Researcher: A loop proline sits just past a leucine-rich strand at this site on ribosome-binding factor A from Anatilimnocola. Here are the sequences.

Target: MRSLCADLSAEDGVDPRLLARGGNTDDRRKTWQLCSQVHDSLRLILAEAADERLQALEVREVLPVPNAAQLLVLLVPLDPLGDEERQATEAALNSAAGWIRSEVTRDITRKRAPRLLLQLLPGVPKTVS

Starting minibinder: QEEEEEELDEEEWEEFKRGINQVVSALEELISAGASRSTLSAILQYFEERFGDRFAPFLEALRREYLGA

Here is the predicted structure of the unmutated complex.
């Protein structure tokens, strides 16, 4: 399968390099596919959220920790945040976490929804003036 | 392999969350202070040496984000 050879965006984000890296290929493929599905779902969920602070987040990565039963979601703000904005964004994520998990659960076909930890990463200061 | 993935118990899950918060807090402080790439690499290495294997994917992701590796 050469899903990425024609175009990096082709084949809905299947990355052959990730498929080749693991030990047990089937388990890693299924886990990677779940992470990709969750990633795509979260991008849409956040973009459609009523809270503008959630709309301003990019889903950088979705990682198994250590397996598909619990996933770590790494979020990065599209624009640098000051301390107060960061705190407000973290509070908004905490308040919306249940809703976000419910929406993700509807988007995936898995019998049991994974636990999600949503973590906002530190921003790089936009100009150390 | 067809066996179901095992969930972390509540104690392990809370410990994992605390570890994530510890790393993020340290990075936020250093980045805010204008820490060099070598300082960020050193703090990430410190966590890699002290934290269990379940943190490895997270710490590797942080290296990609802040150090480009």

Modeller: That is target Pro122. The binder meets the site with its first and third helices and an N-terminal loop. Every structure and binding effect here is a computed estimate, presumably reasonable but never measured.

Researcher: Are the binder edits Ile20 to Val, Glu28 to Leu and Ile31 to Leu an upgrade?

Modeller: Yes, a predicted upgrade. All lie in the first helix. Val20 keeps target Gln119 and adds Leu117, while Leu31 trades target Val124 and Pro125 for Pro122. Leu28 still packs against target Arg86 and Pro122, giving up a salt bridge to Arg86 but removing a negative charge near Asp83. That relief may help, though no edit is isolated. This variant becomes the current lead.

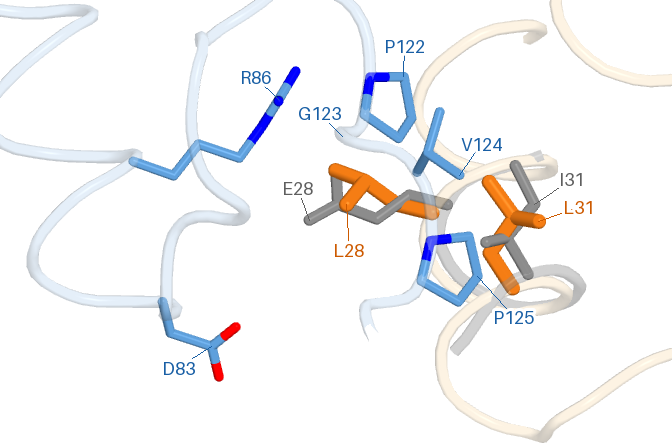
Glu28 to Leu and Ile31 to Leu near target Asp83, Arg86 and Pro122, with old side chains gray, new ones orange and target residues blue. Dashes in these pictures mark polar contacts in a single prediction; a bond that most other predictions lack is treated as absent in the text.

Researcher: What do Glu5 to Leu, Ser32 to Arg and Arg54 to Tyr do to binding?

Modeller: Predicted binding is essentially unchanged. Loop residue 5 loses its salt bridge to target Arg110, while Arg32 gains one to target Asp83 and Tyr54 meets target Arg21. These may cancel. The current lead stays.

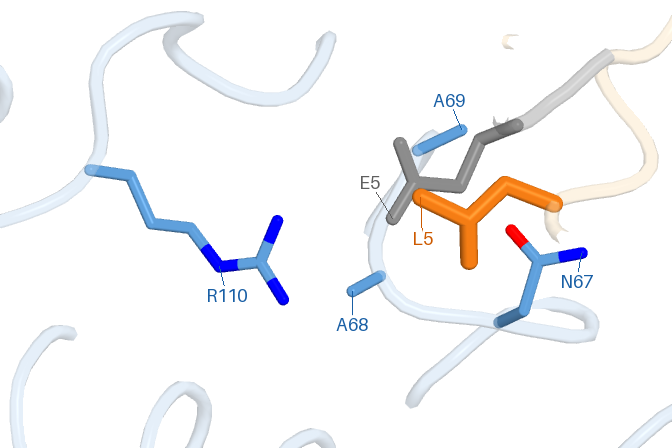
Glu5 to Leu beside target Asn67, Ala68 and Arg110.

Researcher: I can only afford improvements. Do Leu8 to Met, Ala56 to Arg and Pro57 to Leu qualify?

Modeller: They qualify; predicted binding goes up. Met8 keeps only its packing on target Gln70, losing backbone hydrogen bonds, and Arg56 has no lasting partner. In the third helix, Leu57 rests on target Pro64, where proline only grazed Leu63. That nonpolar contact, or a steadier helix without proline, could explain the gain. All three carry forward into the current lead.

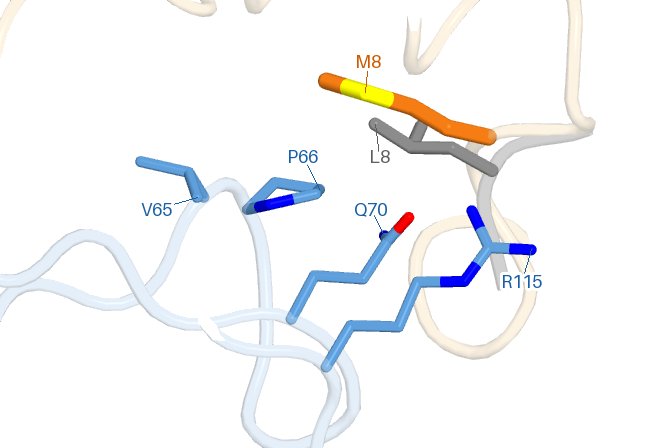
Leu8 to Met near target Pro66, Gln70 and Arg115.

Researcher: Would Glu5 to Lys, Met8 to Gln and Lys17 to Arg make it better or worse?

Modeller: Neither, in the prediction. Lys5 and Gln8 have no stable contacts, so methionine's packing on target Gln70 seems dispensable. Arg17 lies against target Leu117 as lysine does.

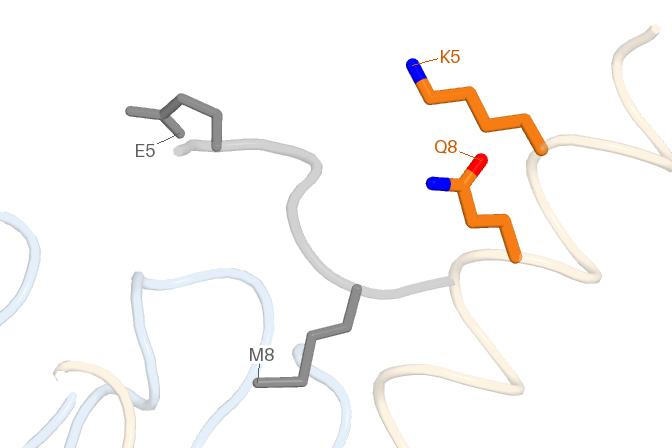
Glu5 to Lys and Met8 to Gln, with the old binder laid onto the new pose.

Researcher: Are Trp13 to Asn, Phe16 to Trp and Leu27 to Met an upgrade on the current lead?

Modeller: No, a large predicted downgrade, and the pose shifts. Trp13 covers target Gln70, Arg115, Leu116 and Leu117, a surface that small, polar asparagine hardly reaches. Trp16 keeps target Val65 but loses Leu117, and Met27 makes no lasting contact. Uncovering Leu117 is a plausible cause.

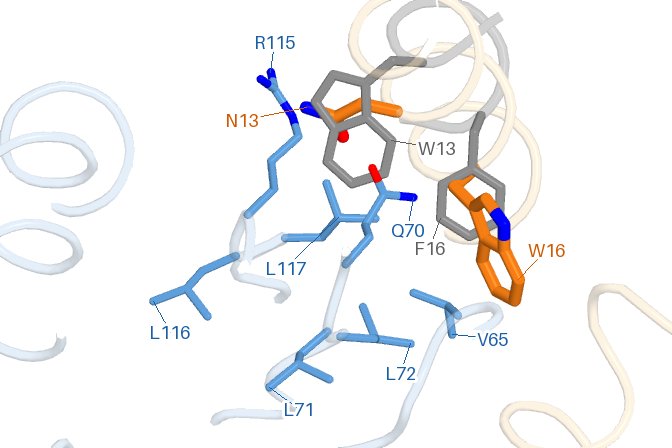
Trp13 to Asn and Phe16 to Trp around target Val65, Gln70, Arg115 and Leu117.

Researcher: What follows from Val20 to Thr, Phe58 to Gln and Ala61 to Ser?

Modeller: Predicted binding becomes much weaker, with no reliable pose. In the current lead, Val20 touches target Leu117 and Gln119, Phe58 covers Leu72 and Leu74, and Ala61 skims Leu63 and Leu74. Polar replacements probably pay to shed water against these leucines without finding enough hydrogen-bond partners.

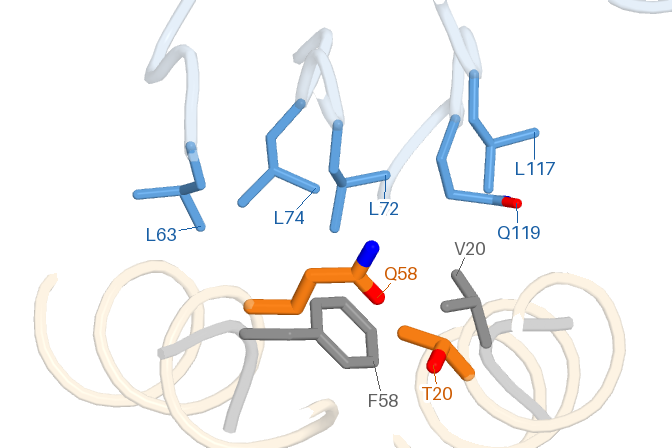
Phe58 to Gln and Val20 to Thr, laid onto the earlier pose near target Leu72, Leu74 and Leu117.

Researcher: Do Lys17 to Gln, Arg54 to Ser and Glu60 to Leu earn a place in my budget?

Modeller: They don't; predicted binding is flat. Gln17 still lies on target Leu117, suggesting that contact needs no charge. Position 54 only brushes target Val65 either way, and 60 stays unengaged.

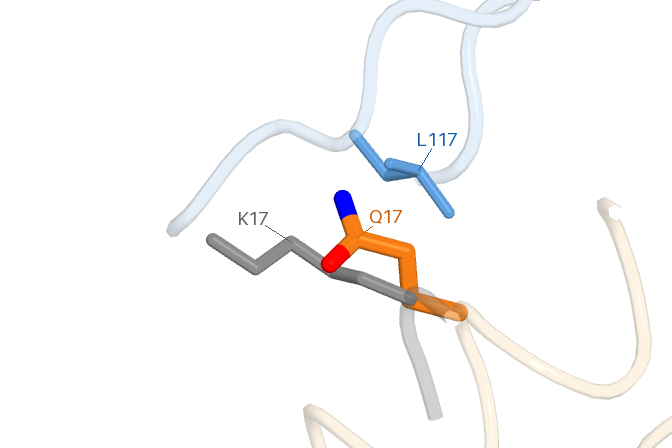
Lys17 to Gln beside target Leu117.

Researcher: Better or worse with Glu7 to Gln, Phe58 to Ile and Ala61 to Leu?

Modeller: Much worse, as modelled. Gln7 gains target Ala69, Gln70 and Arg115, and Leu61 gains target Glu61 and Leu74. But Ile58 holds only target Leu72, where phenylalanine also spans Leu74. Being nonpolar may not suffice at 58, or Leu61 may crowd the interface.

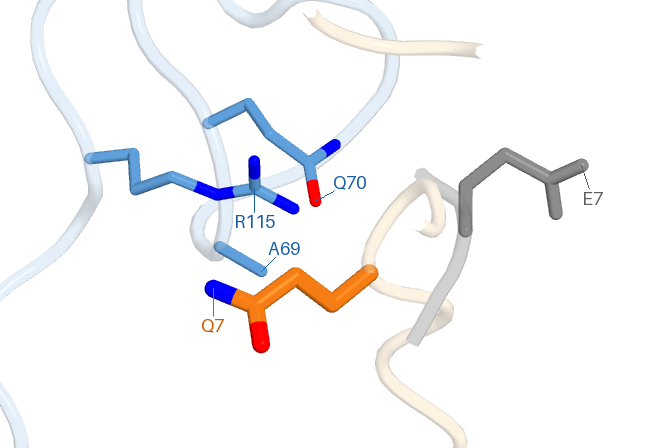
Glu7 to Gln near target Ala69, Gln70 and Arg115, with the old binder laid onto the new pose.

Researcher: Do Glu4 to Phe, Val24 to Thr and Leu28 to Ala upgrade the current lead?

Modeller: No, the prediction is a sideways move. Phe4 finds target Asp27, and Thr24 keeps target Gln119 while exchanging Pro122 for Leu121. Ala28 loses target Arg86 but retains Pro122. Leucine's bulk therefore looks optional, consistent with the earlier benefit coming from removing glutamate.

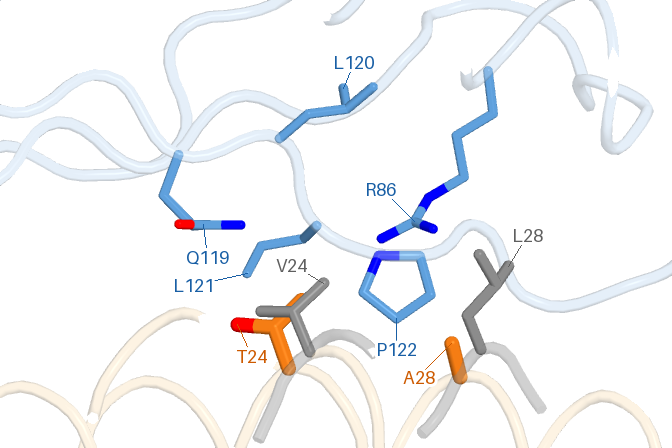
Val24 to Thr and Leu28 to Ala near target Arg86, Gln119, Leu121 and Pro122.

Researcher: What is the consequence of Glu2 to Gln, Glu10 to Gln and Arg64 to His?

Modeller: Little or none for predicted binding. Gln2 stays free and Gln10 just grazes target Arg115. His64 drops the salt bridge to target Glu61, so that pair apparently contributes little.

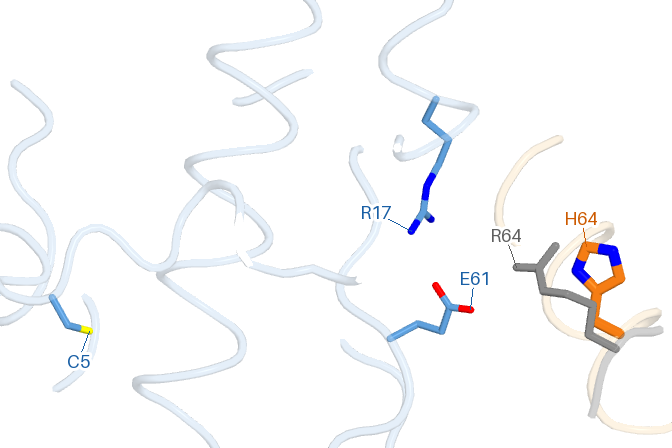
Arg64 to His near target Glu61.

Researcher: Would Glu6 to Gln, Asn21 to Leu and Glu65 to Lys qualify as an improvement?

Modeller: They wouldn't; predicted binding falls sharply and no dependable pose emerges. Glu6 and Asn21 only skim target Asn67 and Gln119, respectively. Glu65, however, forms a salt bridge with target Arg60. Lysine would turn attraction into repulsion, making it the likeliest cause.

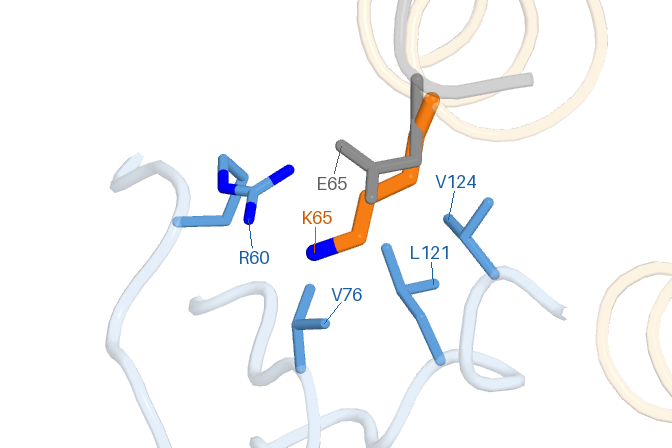
Glu65 to Lys, laid onto the earlier pose near target Arg60.

Researcher: Would Leu57 to Glu, Glu60 to Arg and Leu62 to Gln help or hurt?

Modeller: They are expected to hurt badly, leaving the placement uncertain. Position 60 has no lasting contact to lose, but Leu57 covers target Pro64 and Leu62 covers target Leu121. Both nonpolar surfaces would now face polar groups.

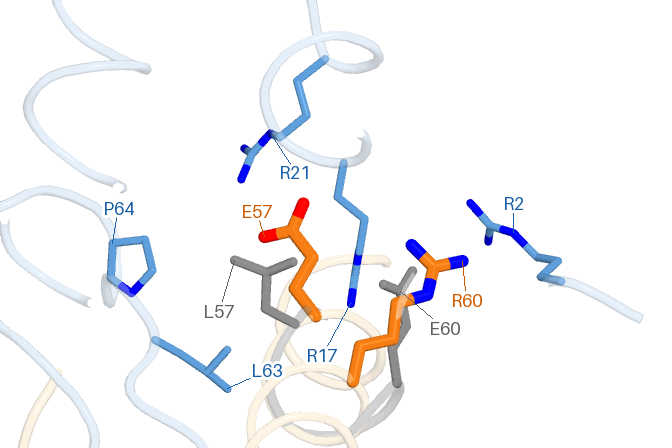
Glu60 to Arg and Leu57 to Glu, laid onto the earlier pose near target Arg17, Leu63 and Pro64.

Researcher: Is Trp13 to Tyr, with Leu57 to Glu and Arg64 to Lys, an upgrade?

Modeller: No, a steep predicted downgrade without a trustworthy pose. Tyrosine may cover less of the target surface around Leu117 than tryptophan, and Lys64 at least keeps the charge facing target Glu61. With Glu57 also present, I can't judge tyrosine separately.

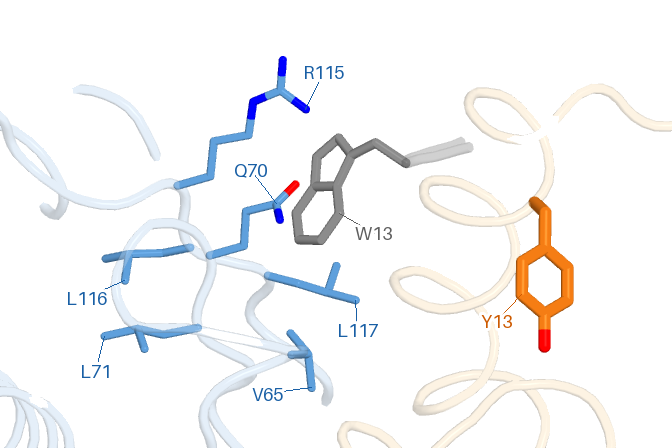
Trp13 to Tyr, laid onto the earlier pose near target Gln70, Arg115 and Leu117.

Researcher: What happens with Met8 to Gln, Arg54 to Ala and Leu57 to Glu?

Modeller: Modelled binding becomes far weaker. The pose moves, and residue 57 leaves target Pro64 for Trp32. Gln8 loses target Gln70, while Ala54 still brushes target Val65. Since Gln8 and a small residue at 54 are tolerated in earlier variants, suspicion falls on glutamate, whose charge suits a proline ring poorly.

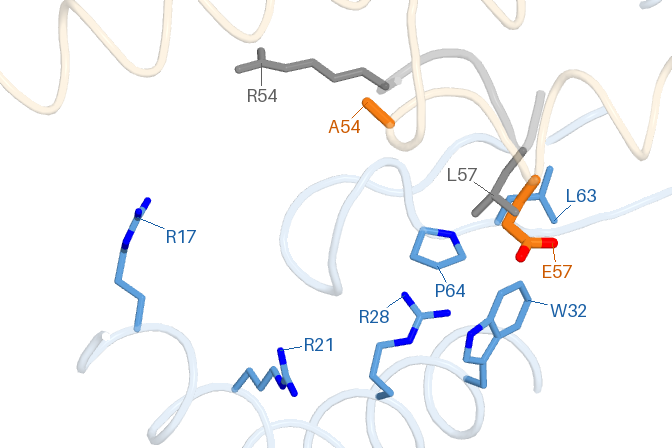
Leu57 to Glu and Arg54 to Ala near target Trp32, Leu63 and Pro64.

Researcher: Are Glu4 to Gln, Leu31 to Ile and Leu62 to Arg worth paying for?

Modeller: No; predicted binding drops heavily, with no convincing pose. Glu4 has no regular partner, and Ile31 restores the starting residue, possibly losing leucine's contact with target Pro122. The likelier problem is Arg62 bringing a charge against target Leu121.

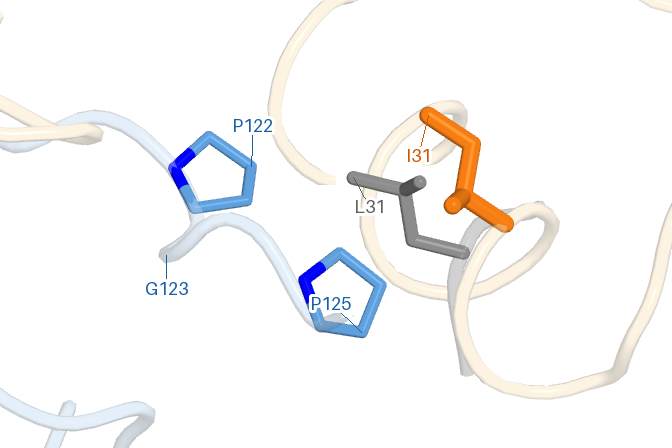
Leu31 to Ile, laid onto the earlier pose near target Pro122 and Pro125.

Researcher: Do Leu57 to Trp, Phe58 to Lys and Glu60 to Asp leave it better or worse?

Modeller: Far worse in the prediction, which settles on no clear pose. Lys58 would replace the ring over target Leu72 and Leu74 with a charged chain, a probable mismatch. Trp57 might also crowd target Pro64, while position 60 has no contact at stake.

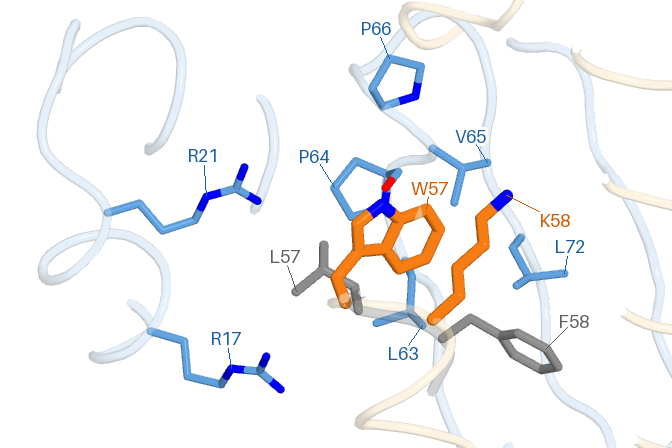
Leu57 to Trp and Phe58 to Lys, laid onto the earlier pose near target Pro64 and Leu72.

Researcher: Are Glu6 to Tyr, Glu10 to Leu and Tyr66 to Trp a step up?

Modeller: No, a large predicted step down. Tyr6 gains target Ala69 and Leu10 grazes target Arg115. Trp66 packs on target Pro122 and Val124 but loses tyrosine's hydrogen bond to the Pro122 backbone. That bond may matter, though the contacts alone don't establish why the drop is so large.

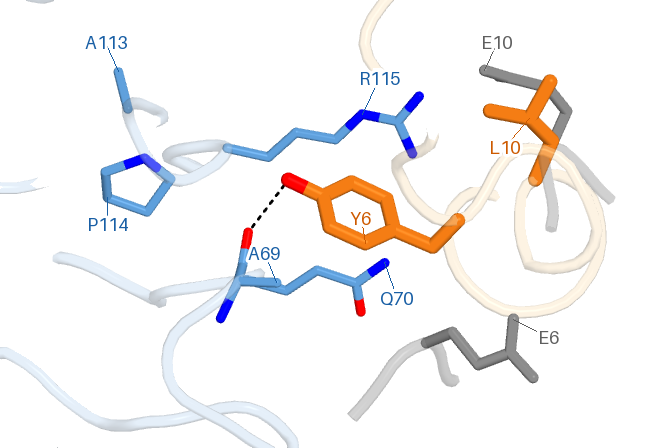
Glu6 to Tyr and Glu10 to Leu near target Ala69 and Arg115, with the old binder laid onto the new pose.

Researcher: How do Val20 to Asp, Phe58 to Pro and Arg64 to Lys affect binding?

Modeller: It is predicted to become much weaker, with the pose unresolved. Asp20 would put a charge beside target Leu117. Pro58 removes the ring from target Leu72 and Leu74 and could distort the third helix. Either seems more damaging than Lys64, which preserves its charge.

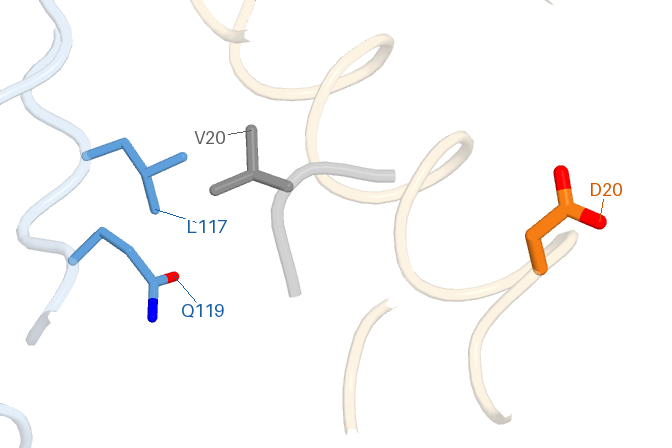
Val20 to Asp, laid onto the earlier pose beside target Leu117 and Gln119.

Researcher: Which design comes out best overall?

Modeller: The third variant, combining Leu8 to Met, Ile20 to Val, Glu28 to Leu, Ile31 to Leu, Ala56 to Arg and Pro57 to Leu. It is predicted to bind better than the start, with a confidently modelled interface.

Final sequence: QEEEEEEMDEEEWEEFKRGVNQVVSALLELLSAGASRSTLSAILQYFEERFGDRFRLFLEALRREYLGA

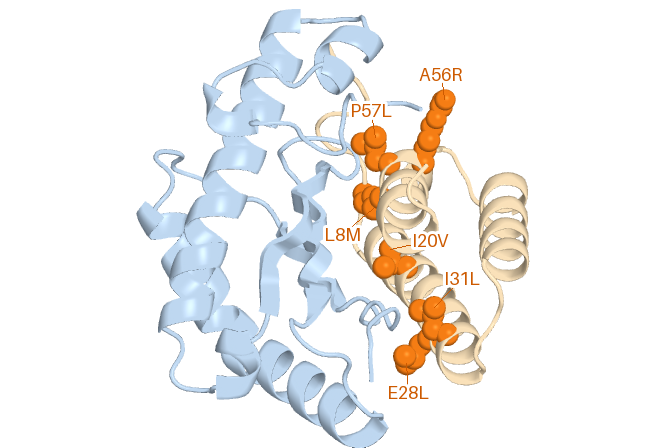
The final complex, with the target pale blue, the binder pale orange and side chains that differ from the start as orange spheres.

Researcher: So what does this target want from a binder?

Modeller: The predictions favor nonpolar cover over its strands and adjoining prolines, although grouped edits leave individual roles inferred. On the first helix, that means aromatic Trp13 and Phe16 with compact Val20 around target Leu117, and uncharged residues at 28 and 31 beside target Pro122. On the third, it means Leu57 on target Pro64, Phe58 across target Leu72 and Leu74, and Leu62 on target Leu121.

They also favor two polar contacts: acidic Glu65 facing target Arg60, and Tyr66 hydrogen-bonding to the target's Pro122 backbone. Binder positions 5, 8, 17, 54, 60 and 64 look more forgiving. Avoid charged or polar replacements at 20, 57, 58 and 62, smaller side chains at 13 and 58, and a positive charge at 65.